Mutating a minibinder against a Mycoplasma Asp23/Gls24 protein

The surface this binder covers is the edge of a beta sheet, together with the exposed face of that sheet on one side and a helix carrying several acidic residues on the other. It belongs to an Asp23/Gls24 family envelope stress response protein from Mycoplasma, and the sequence used here may be just one domain of that protein. All structures and outcomes below are a prediction model's reading of the interface, and none comes from an experiment.

Target sequence: MYIDIEKNSKGNLKIESKVINRLVENVILSMTKISDPKNVSSSIYVLDENQLHILATIKIGDEKLQDLNINEDKIFKAIDKTINQTISMKPKNINISYIR

Starting minibinder, 85 residues: MREFEEPEIEVNGGKVRIRFRSPINLKPGESAVIQVPRAPSVPLNDQLLAVLIAVSKVVEAEFYIRQEKDPDRPGYLRVTVRRKQ

The predicted pose of the binder on its target:
Amino acid sequence: MYIDIEKNSKGNLKIESKVINRLVENVILSMTKISDPKNVSSSIYVLDENQLHILATIKIGDEKLQDLNINEDKIFKAIDKTINQTISMKPKNINISYIR
Amino acid sequence: MREFEEPEIEVNGGKVRIRFRSPINLKPGESAVIQVPRAPSVPLNDQLLAVLIAVSKVVEAEFYIRQEKDPDRPGYLRVTVRRKQ
Repeated sequence: MYIDIEKNSKGNLKIESKVINRLVENVILSMTKISDPKNVSSSIYVLDENQLHILATIKIGDEKLQDLNINEDKIFKAIDKTINQTISMKPKNINISYIR
Repeated sequence: MREFEEPEIEVNGGKVRIRFRSPINLKPGESAVIQVPRAPSVPLNDQLLAVLIAVSKVVEAEFYIRQEKDPDRPGYLRVTVRRKQ
């Protein structure tokens, strides 16, 4: 799926959604002690023409968030900043879901 | 942190629709906690998305959202919504 990004004098720029998913997943992986990248997944949705929604899921099993070094507020803010700096969008929301 | 009214849930053919009765009015940085019944016939990711969409309709601001199995209430998701600063 491709997402339209309007950024500069070149007109409309498109980016593949899986690139954005990889950015989100990498931010989470870089900030945590999650060892298996398969435990972090991300999907994005564009609703109502221009609302970006980010759904990230973290499989934590029996681990405690503290043991995985998951500081949720810092992760939310880092994803928000990375998306804004990379594609010039402000997400309507950023979701983090935990699966045991 | 404020506890908020549980939404209405309709399940048809493996699809779920979630509807809040009133807007969730949050000040910047304020959080609300919502308990949402888990619809076991619906794939988890589908319900997580449906919750996210339903929240986006009743929260006008940009927000962060956390979803997890409610540790204190079997069969429920605990949904925490925080309005961005």

The binder's fourth strand lies alongside the target's edge strand, with binder Phe63, Ile65 and Gln67 making backbone hydrogen bonds along target Lys92, Ile94, Ile96 and Tyr98. The binder's first helix covers the sheet face, mostly with leucines. On the other side, binder Tyr64, Arg66, Arg82 and Lys84 meet the target helix that presents Glu72, Asp73, Phe76 and Asp80. Each design is compared with the template, meaning the best design so far, which at first is the starting sequence.

L44M, in the binder's first helix, is predicted to be tolerated, with no real change in binding. Leucine rests against target Ile99, whereas the more flexible methionine only grazes it, and binder Ser56 also loses its contact with target Lys92. Close packing at position 44 seems to matter little. The template stays as it is.

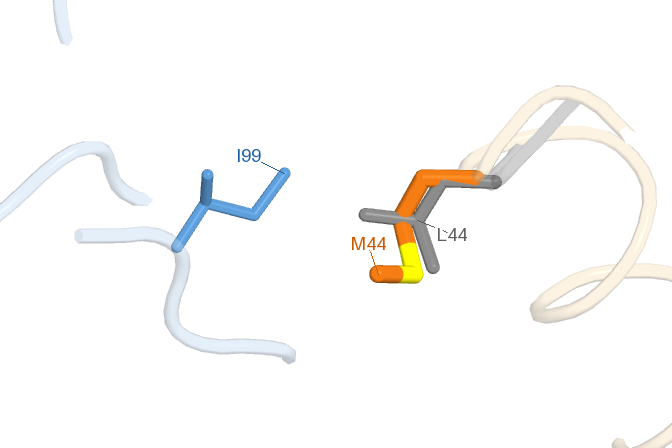
L44M beside target Ile99, with the old side chain in gray, the new one in orange and the target in blue. Dashes in these pictures mark polar contacts in a single prediction; the text goes by what most predictions agree on, which may be fewer bonds.

R66Y, on the fourth strand, is predicted to weaken binding greatly. Binder Arg66 lies against target Glu72 and Tyr98 and forms a salt bridge with the glutamate. With tyrosine there, the binder cannot be placed reliably, so there are no new contacts to interpret. A likely cause is that a stiff, neutral ring replaces a flexible, positive side chain beside an acid. Arg66 is kept.

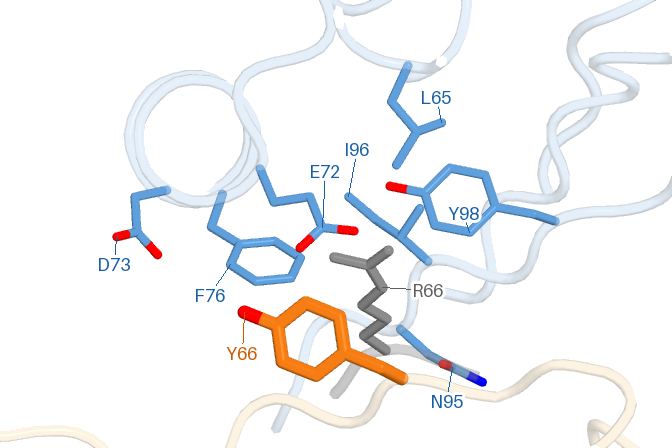
R66Y among target residues including Glu72, Asp73, Phe76 and Tyr98.

With E60D, in the loop before the fourth strand, predicted affinity is about the same. Binder Glu60 has a hydrogen bond from its backbone to target Lys92, while aspartate makes only glancing contact with that lysine. The charge is conserved, and neither the extra length nor that bond appears important. The mutation is not carried forward.

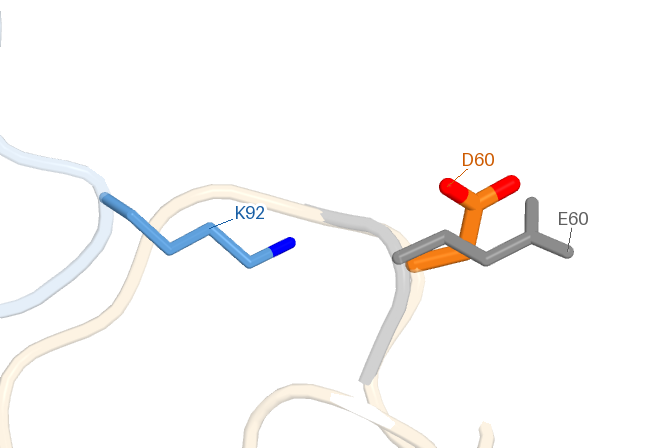
E60D next to target Lys92.

I65D is predicted to be severely damaging. Binder Ile65 sits in the middle of the pairing strand, where its backbone bonds to target Ile94 and Ile96 and its side chain leans on Asn95. The aspartate design yields no trustworthy bound arrangement. Isoleucine favors a strand conformation, whereas aspartate is a poor strand former and costly to bury, so the mutation may undermine the pairing itself. The template keeps Ile65.

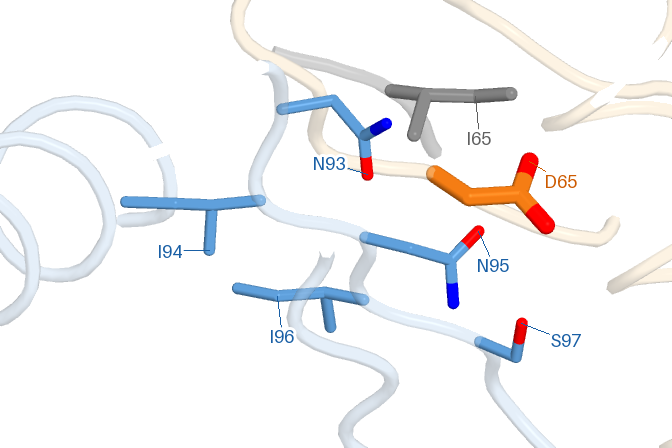
I65D laid onto the earlier design's pose, alongside target Asn93 through Ser97.

The R66H design is predicted to bind more weakly than the template. Histidine still touches target Glu72 and Tyr98 from the fourth strand, but the salt bridge to Glu72 is gone. Since the packing partners stay the same, this suggests that arginine's charge and reach are what count, which also fits the result with tyrosine. Arginine stays.

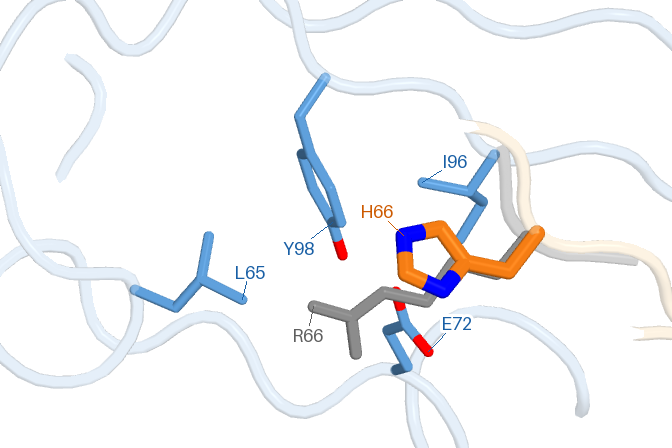
R66H with target Leu65, Glu72, Ile96 and Tyr98.

For R82V, on the binder's fifth strand, the predicted effect is negative. Arginine reaches across to form a salt bridge with target Asp73, while the short, nonpolar valine has no consistent contact with the target. Elsewhere, binder Leu52 comes away from target His53, and binder Ser56 and Phe63 stop packing against target Lys92. A new salt bridge from binder Glu62 to target Lys90 apparently does not cover those losses, and the mutation is dropped.

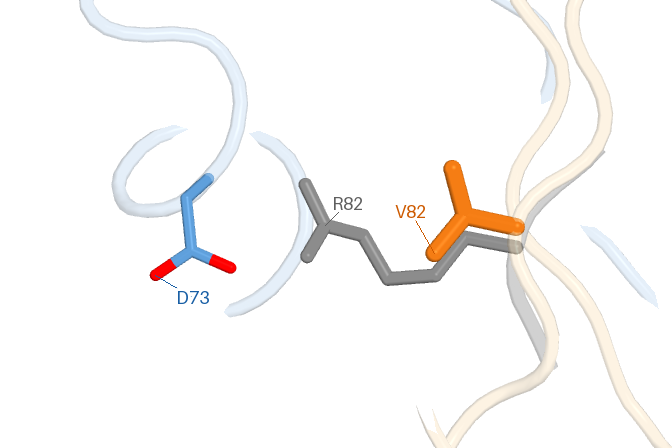
R82V opposite target Asp73.

S56H, in the first helix, gives a much lower predicted affinity. Serine simply sits against target Lys92. Histidine keeps that contact, adds target His53 and hydrogen bonds to target Asp48 and Gln51, which looks like a gain. However, binder Leu52 loses target Asn95 and binder Ile53 loses target Leu47. The larger ring may disturb how the helix sits, and polar bonds made at the expense of bonds to water often return little. Ser56 is retained.

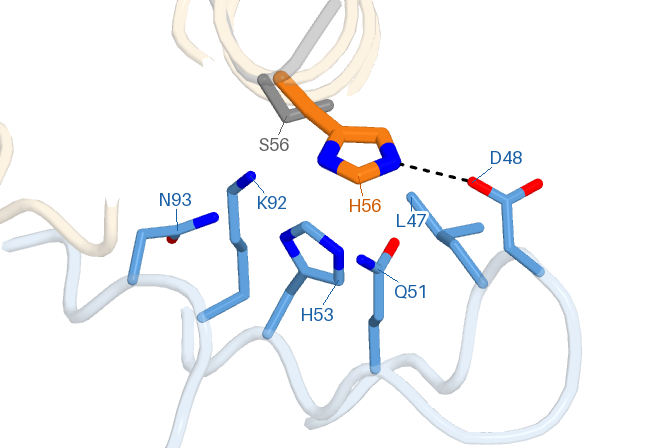
S56H among target residues including Asp48, Gln51, His53 and Lys92.

N45E, also in the first helix, is predicted to strengthen binding. Asparagine just brushes target Leu55 and Thr57, and glutamate is similarly loose beside target Ser43, while binder Ser56 loses its contact with target Lys92. These contacts do not explain the gain. Glutamate is generally more favorable in a helix than asparagine, so a steadier helix is one possibility. This design becomes the template.

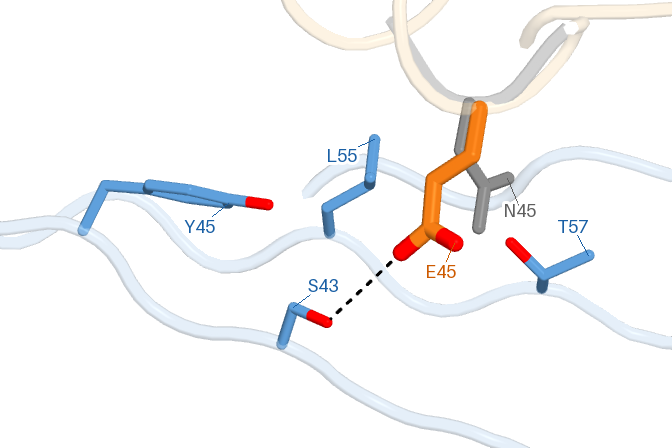
N45E near target Ser43, Tyr45, Leu55 and Thr57.

F63Y, on the fourth strand, is predicted to be advantageous. Tyrosine does what phenylalanine does, pairing its backbone with target Lys92 and Ile94 and lying against Lys92 and Asn93. The differences are nearby: binder Glu62 gains a salt bridge with target Lys90, binder Ile65 takes over from Leu52 in touching target Asn93, and binder Ala61 loses its backbone bond to target Lys92. A ring with a polar tip may suit these polar neighbors, although the hydroxyl shows no hydrogen bond to the target. The template is now N45E+F63Y.

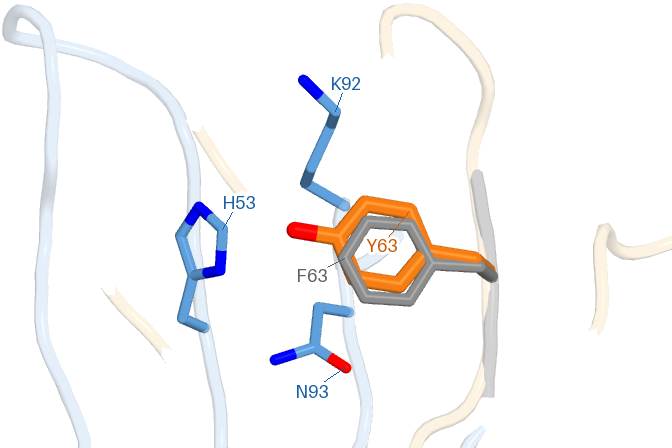
F63Y with target His53, Lys92 and Asn93.

At the next position along the strand, Y64E has a strongly negative predicted effect. Binder Tyr64 nestles against target Phe76 and Ile94 and hydrogen bonds to Asp80. Glutamate holds on to Phe76 alone and brings a negative charge close to target Asp73. The neighbors suffer too, with binder Arg66 leaving target Tyr98, and binder Gln67 and Lys84 losing their hydrogen bonds to target Asn95 and Pro91, respectively. Charge repulsion and the missing ring probably both contribute. Tyr64 stays.

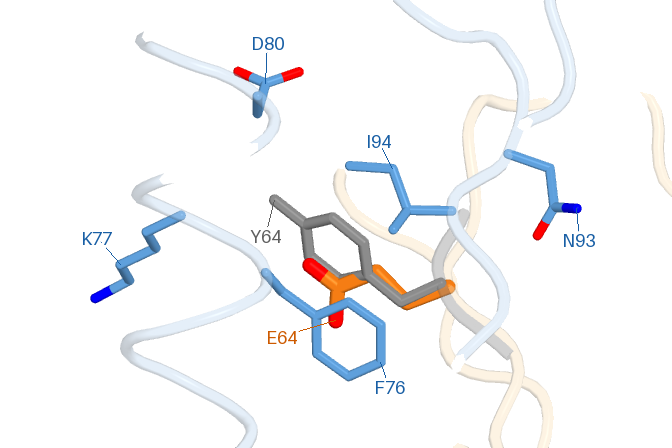
Y64E with target residues including Phe76, Lys77, Asp80 and Ile94.

Predicted affinity is lower with I65F. Like isoleucine, phenylalanine pairs with the backbone of target Ile94 and Ile96 and touches Asn93 and Asn95, and it adds a backbone hydrogen bond to Asn95. But binder Gln67 switches its hydrogen bond from target Asn95 to Ser97, and the bridge from binder Glu62 to target Lys90 disappears. Taken with I65D, this suggests that the middle of the strand needs a compact, branched hydrophobic residue. The template is unchanged.

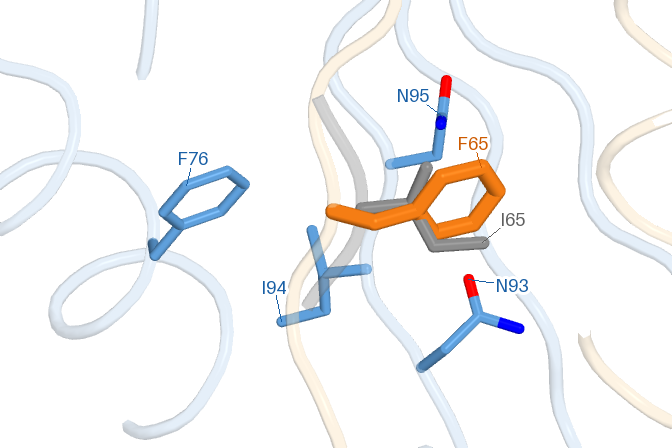
I65F with target Phe76, Asn93, Ile94 and Asn95.

L49A, in the first helix, is predicted to leave binding much as it is. Alanine still contacts target Tyr45, as leucine does. Binder Ile53 picks up target Leu47, while binder Glu62 loses its bridge to target Lys90. The bulk of leucine seems dispensable here, but removing it brings no predicted benefit, so Leu49 remains.

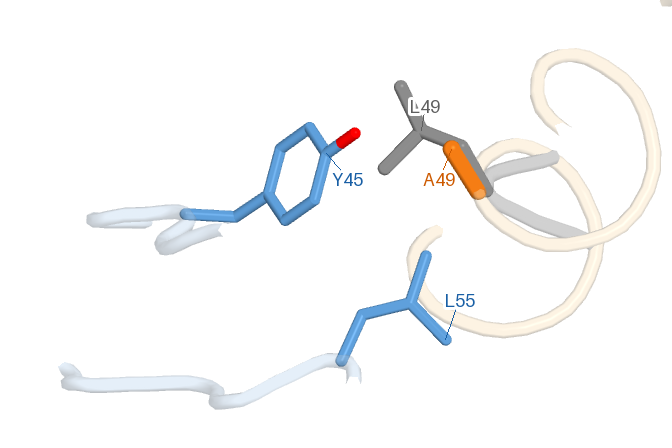
L49A beside target Tyr45 and Leu55.

The K84V design, mutated in the loop near the binder's C terminus, is predicted to bind far more weakly. Lysine forms a salt bridge with target Asp80 and a hydrogen bond to the backbone of target Pro91. Valine's side chain can do neither and makes no lasting contact. Other contacts reshuffle, with binder Glu45 gaining a hydrogen bond to target Ser43 and binder Ile65 leaving target Asn93, for example. The lysine appears to fasten this end of the interface, and it is kept.

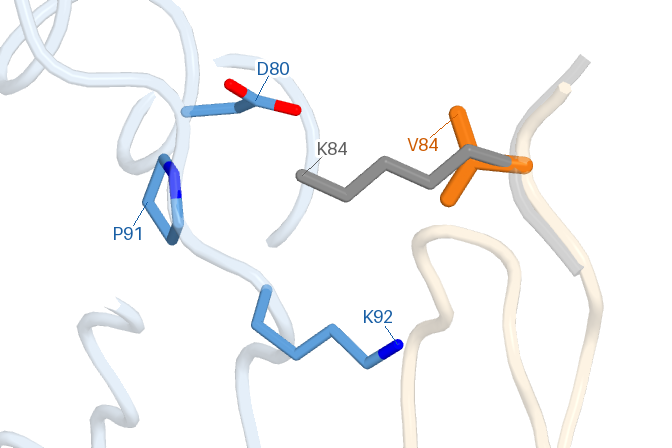
K84V with target Asp80, Pro91 and Lys92.

E60R reverses a charge in the loop before the fourth strand, and the predicted effect is neutral. In the current template, binder Glu60 only skims target Lys92, and arginine does the same. With glutamate, aspartate and arginine all faring alike, this side chain probably faces mostly solvent. The template keeps Glu60.

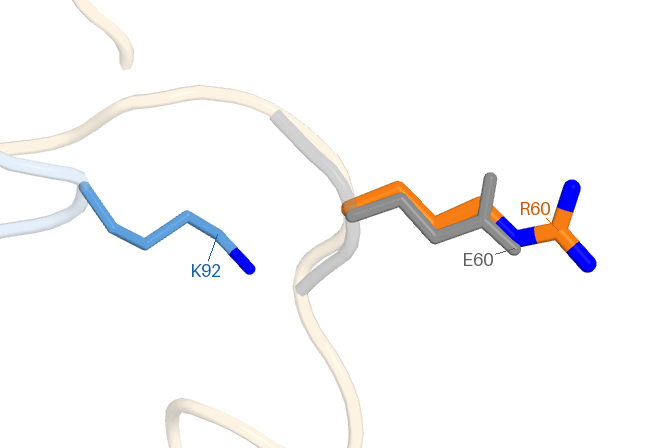
E60R next to target Lys92.

L49R, in the first helix, is predicted to weaken binding. Arginine retains leucine's contact with target Tyr45, which binder Leu52 now touches as well, but binder Gln67 loses its hydrogen bond to target Asn95. Given that alanine is tolerated, the cost more likely comes from putting a long, charged side chain on this largely nonpolar patch than from losing leucine. The mutation is set aside.

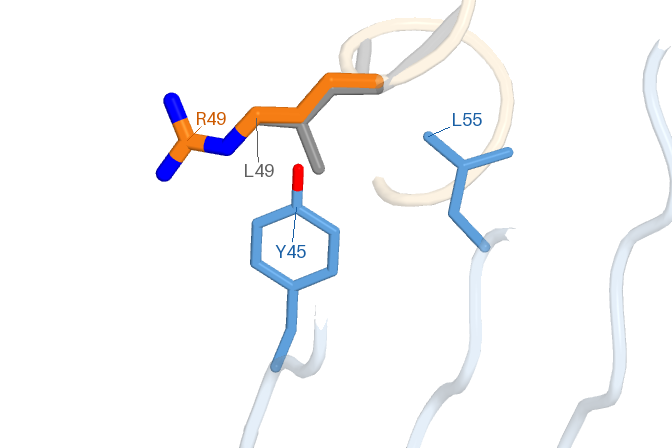
L49R beside target Tyr45 and Leu55.

Q67H, on the fourth strand, is predicted to be highly damaging. Histidine preserves the backbone pairing with target Ile96 and Tyr98 and the contact with Ser97, but it merely touches target Asn95 where glutamine makes a hydrogen bond. Binder Leu48 also leaves target Ser97, and binder Glu62 loses target Lys90, although binder Glu45 and Tyr63 gain hydrogen bonds to the target. The rigid ring may fit poorly where a flexible amide can adjust, but the contacts do not fully explain so large a drop. Gln67 stays.

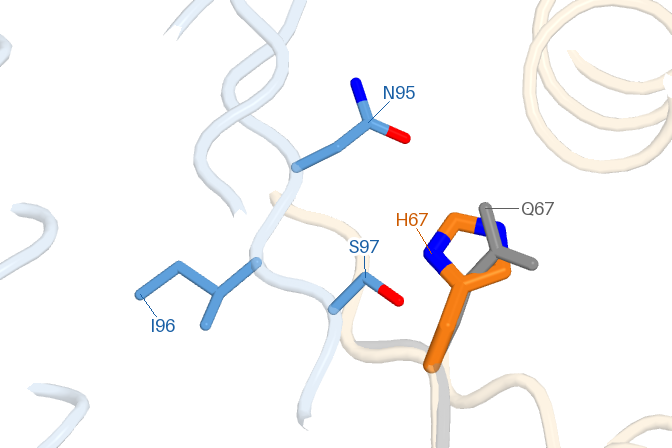
Q67H alongside target Asn95, Ile96 and Ser97.

With L52Q, in the first helix, predicted affinity is lower. In the template, binder Leu52 rests on target His53. Glutamine instead hydrogen bonds to target Asn93 and the backbone of Ile54, and lies against Asn95. Binder Tyr63 gains a bond to target Asn93, but binder Ile65 loses its contact with that residue, binder Gln67 its bond to target Asn95 and binder Glu62 its bridge to target Lys90. The new amide seems to compete for partners that the strand already uses. Leu52 is retained.

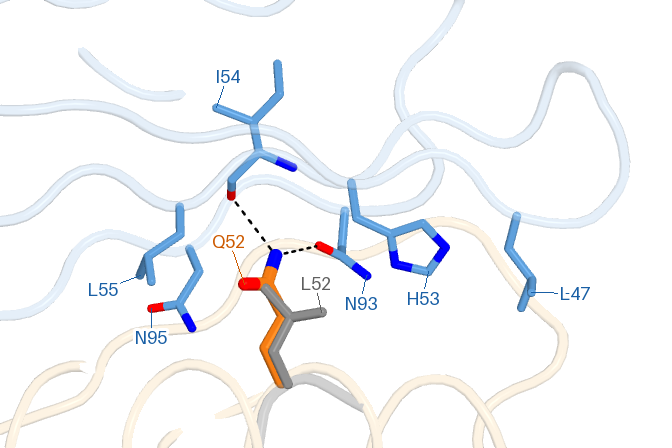
L52Q among target residues including His53, Ile54, Asn93 and Asn95.

L48Y, in the same helix, is predicted to be tolerated without any clear gain. Tyrosine keeps leucine's contact with target Ser97 and extends to Tyr98, touching it and bonding to its backbone. Binder Glu45 settles against target Thr57 and Ile99, while binder Leu44 loses Ile99 and binder Gln67 loses its bond to target Asn95. The gains and losses seem to cancel, which also hints that losing the Asn95 bond is not the whole explanation for Q67H. The mutation is not adopted.

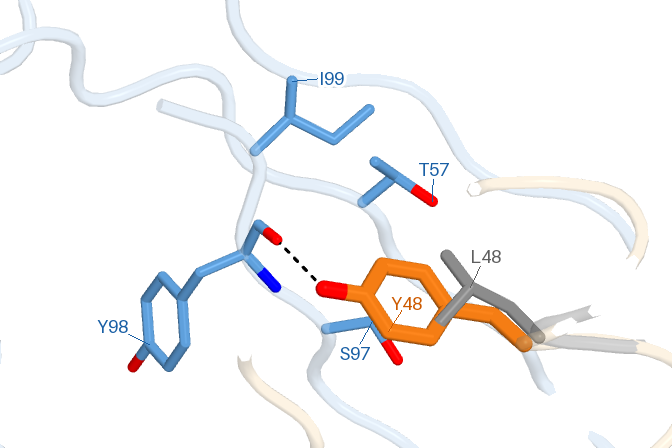
L48Y with target Thr57, Ser97, Tyr98 and Ile99.

The best design overall is N45E+F63Y, which is predicted to bind much more tightly than the starting minibinder and has a confidently modelled interface.

Final sequence: MREFEEPEIEVNGGKVRIRFRSPINLKPGESAVIQVPRAPSVPLEDQLLAVLIAVSKVVEAEYYIRQEKDPDRPGYLRVTVRRKQ

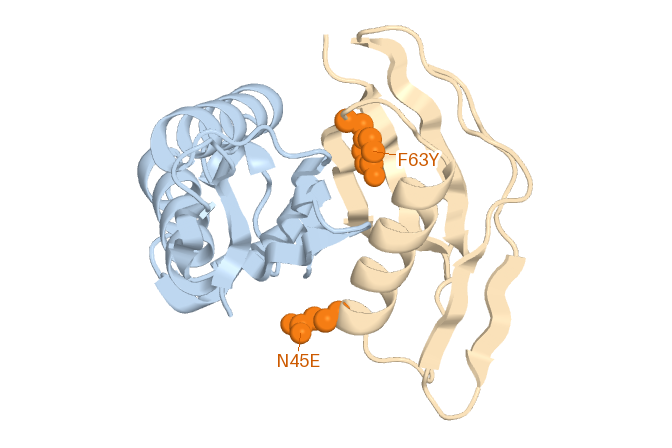
The whole final complex, with the target in pale blue, the binder in pale orange and the side chains changed by N45E+F63Y as orange spheres.

For this target, the predictions favor a binder that pairs a strand with the edge running from target Lys92 to Tyr98 and meets the acidic helix with long, positive side chains. Binder Arg66, Arg82 and Lys84 pair with target Glu72, Asp73 and Asp80, respectively, and every replacement tried for them lowers predicted affinity. Along the binder strand, the favored residues are tyrosine at 63, tyrosine at 64 to engage target Phe76 and Asp80, a compact branched isoleucine at 65 and glutamine at 67.

In the binder helix, the predictions favor glutamate at 45, a nonpolar leucine at 52 and a small serine at 56. There is more freedom at binder positions 44, 48 and 60, and position 49 accepts either leucine or alanine. The things to avoid are acids at 64 or 65, arginine at 49, a polar amide at 52, and rings at 56, 65, 66 or 67. New hydrogen bonds are a poor guide on their own, since several designs that add them while disturbing existing contacts are predicted to bind more weakly.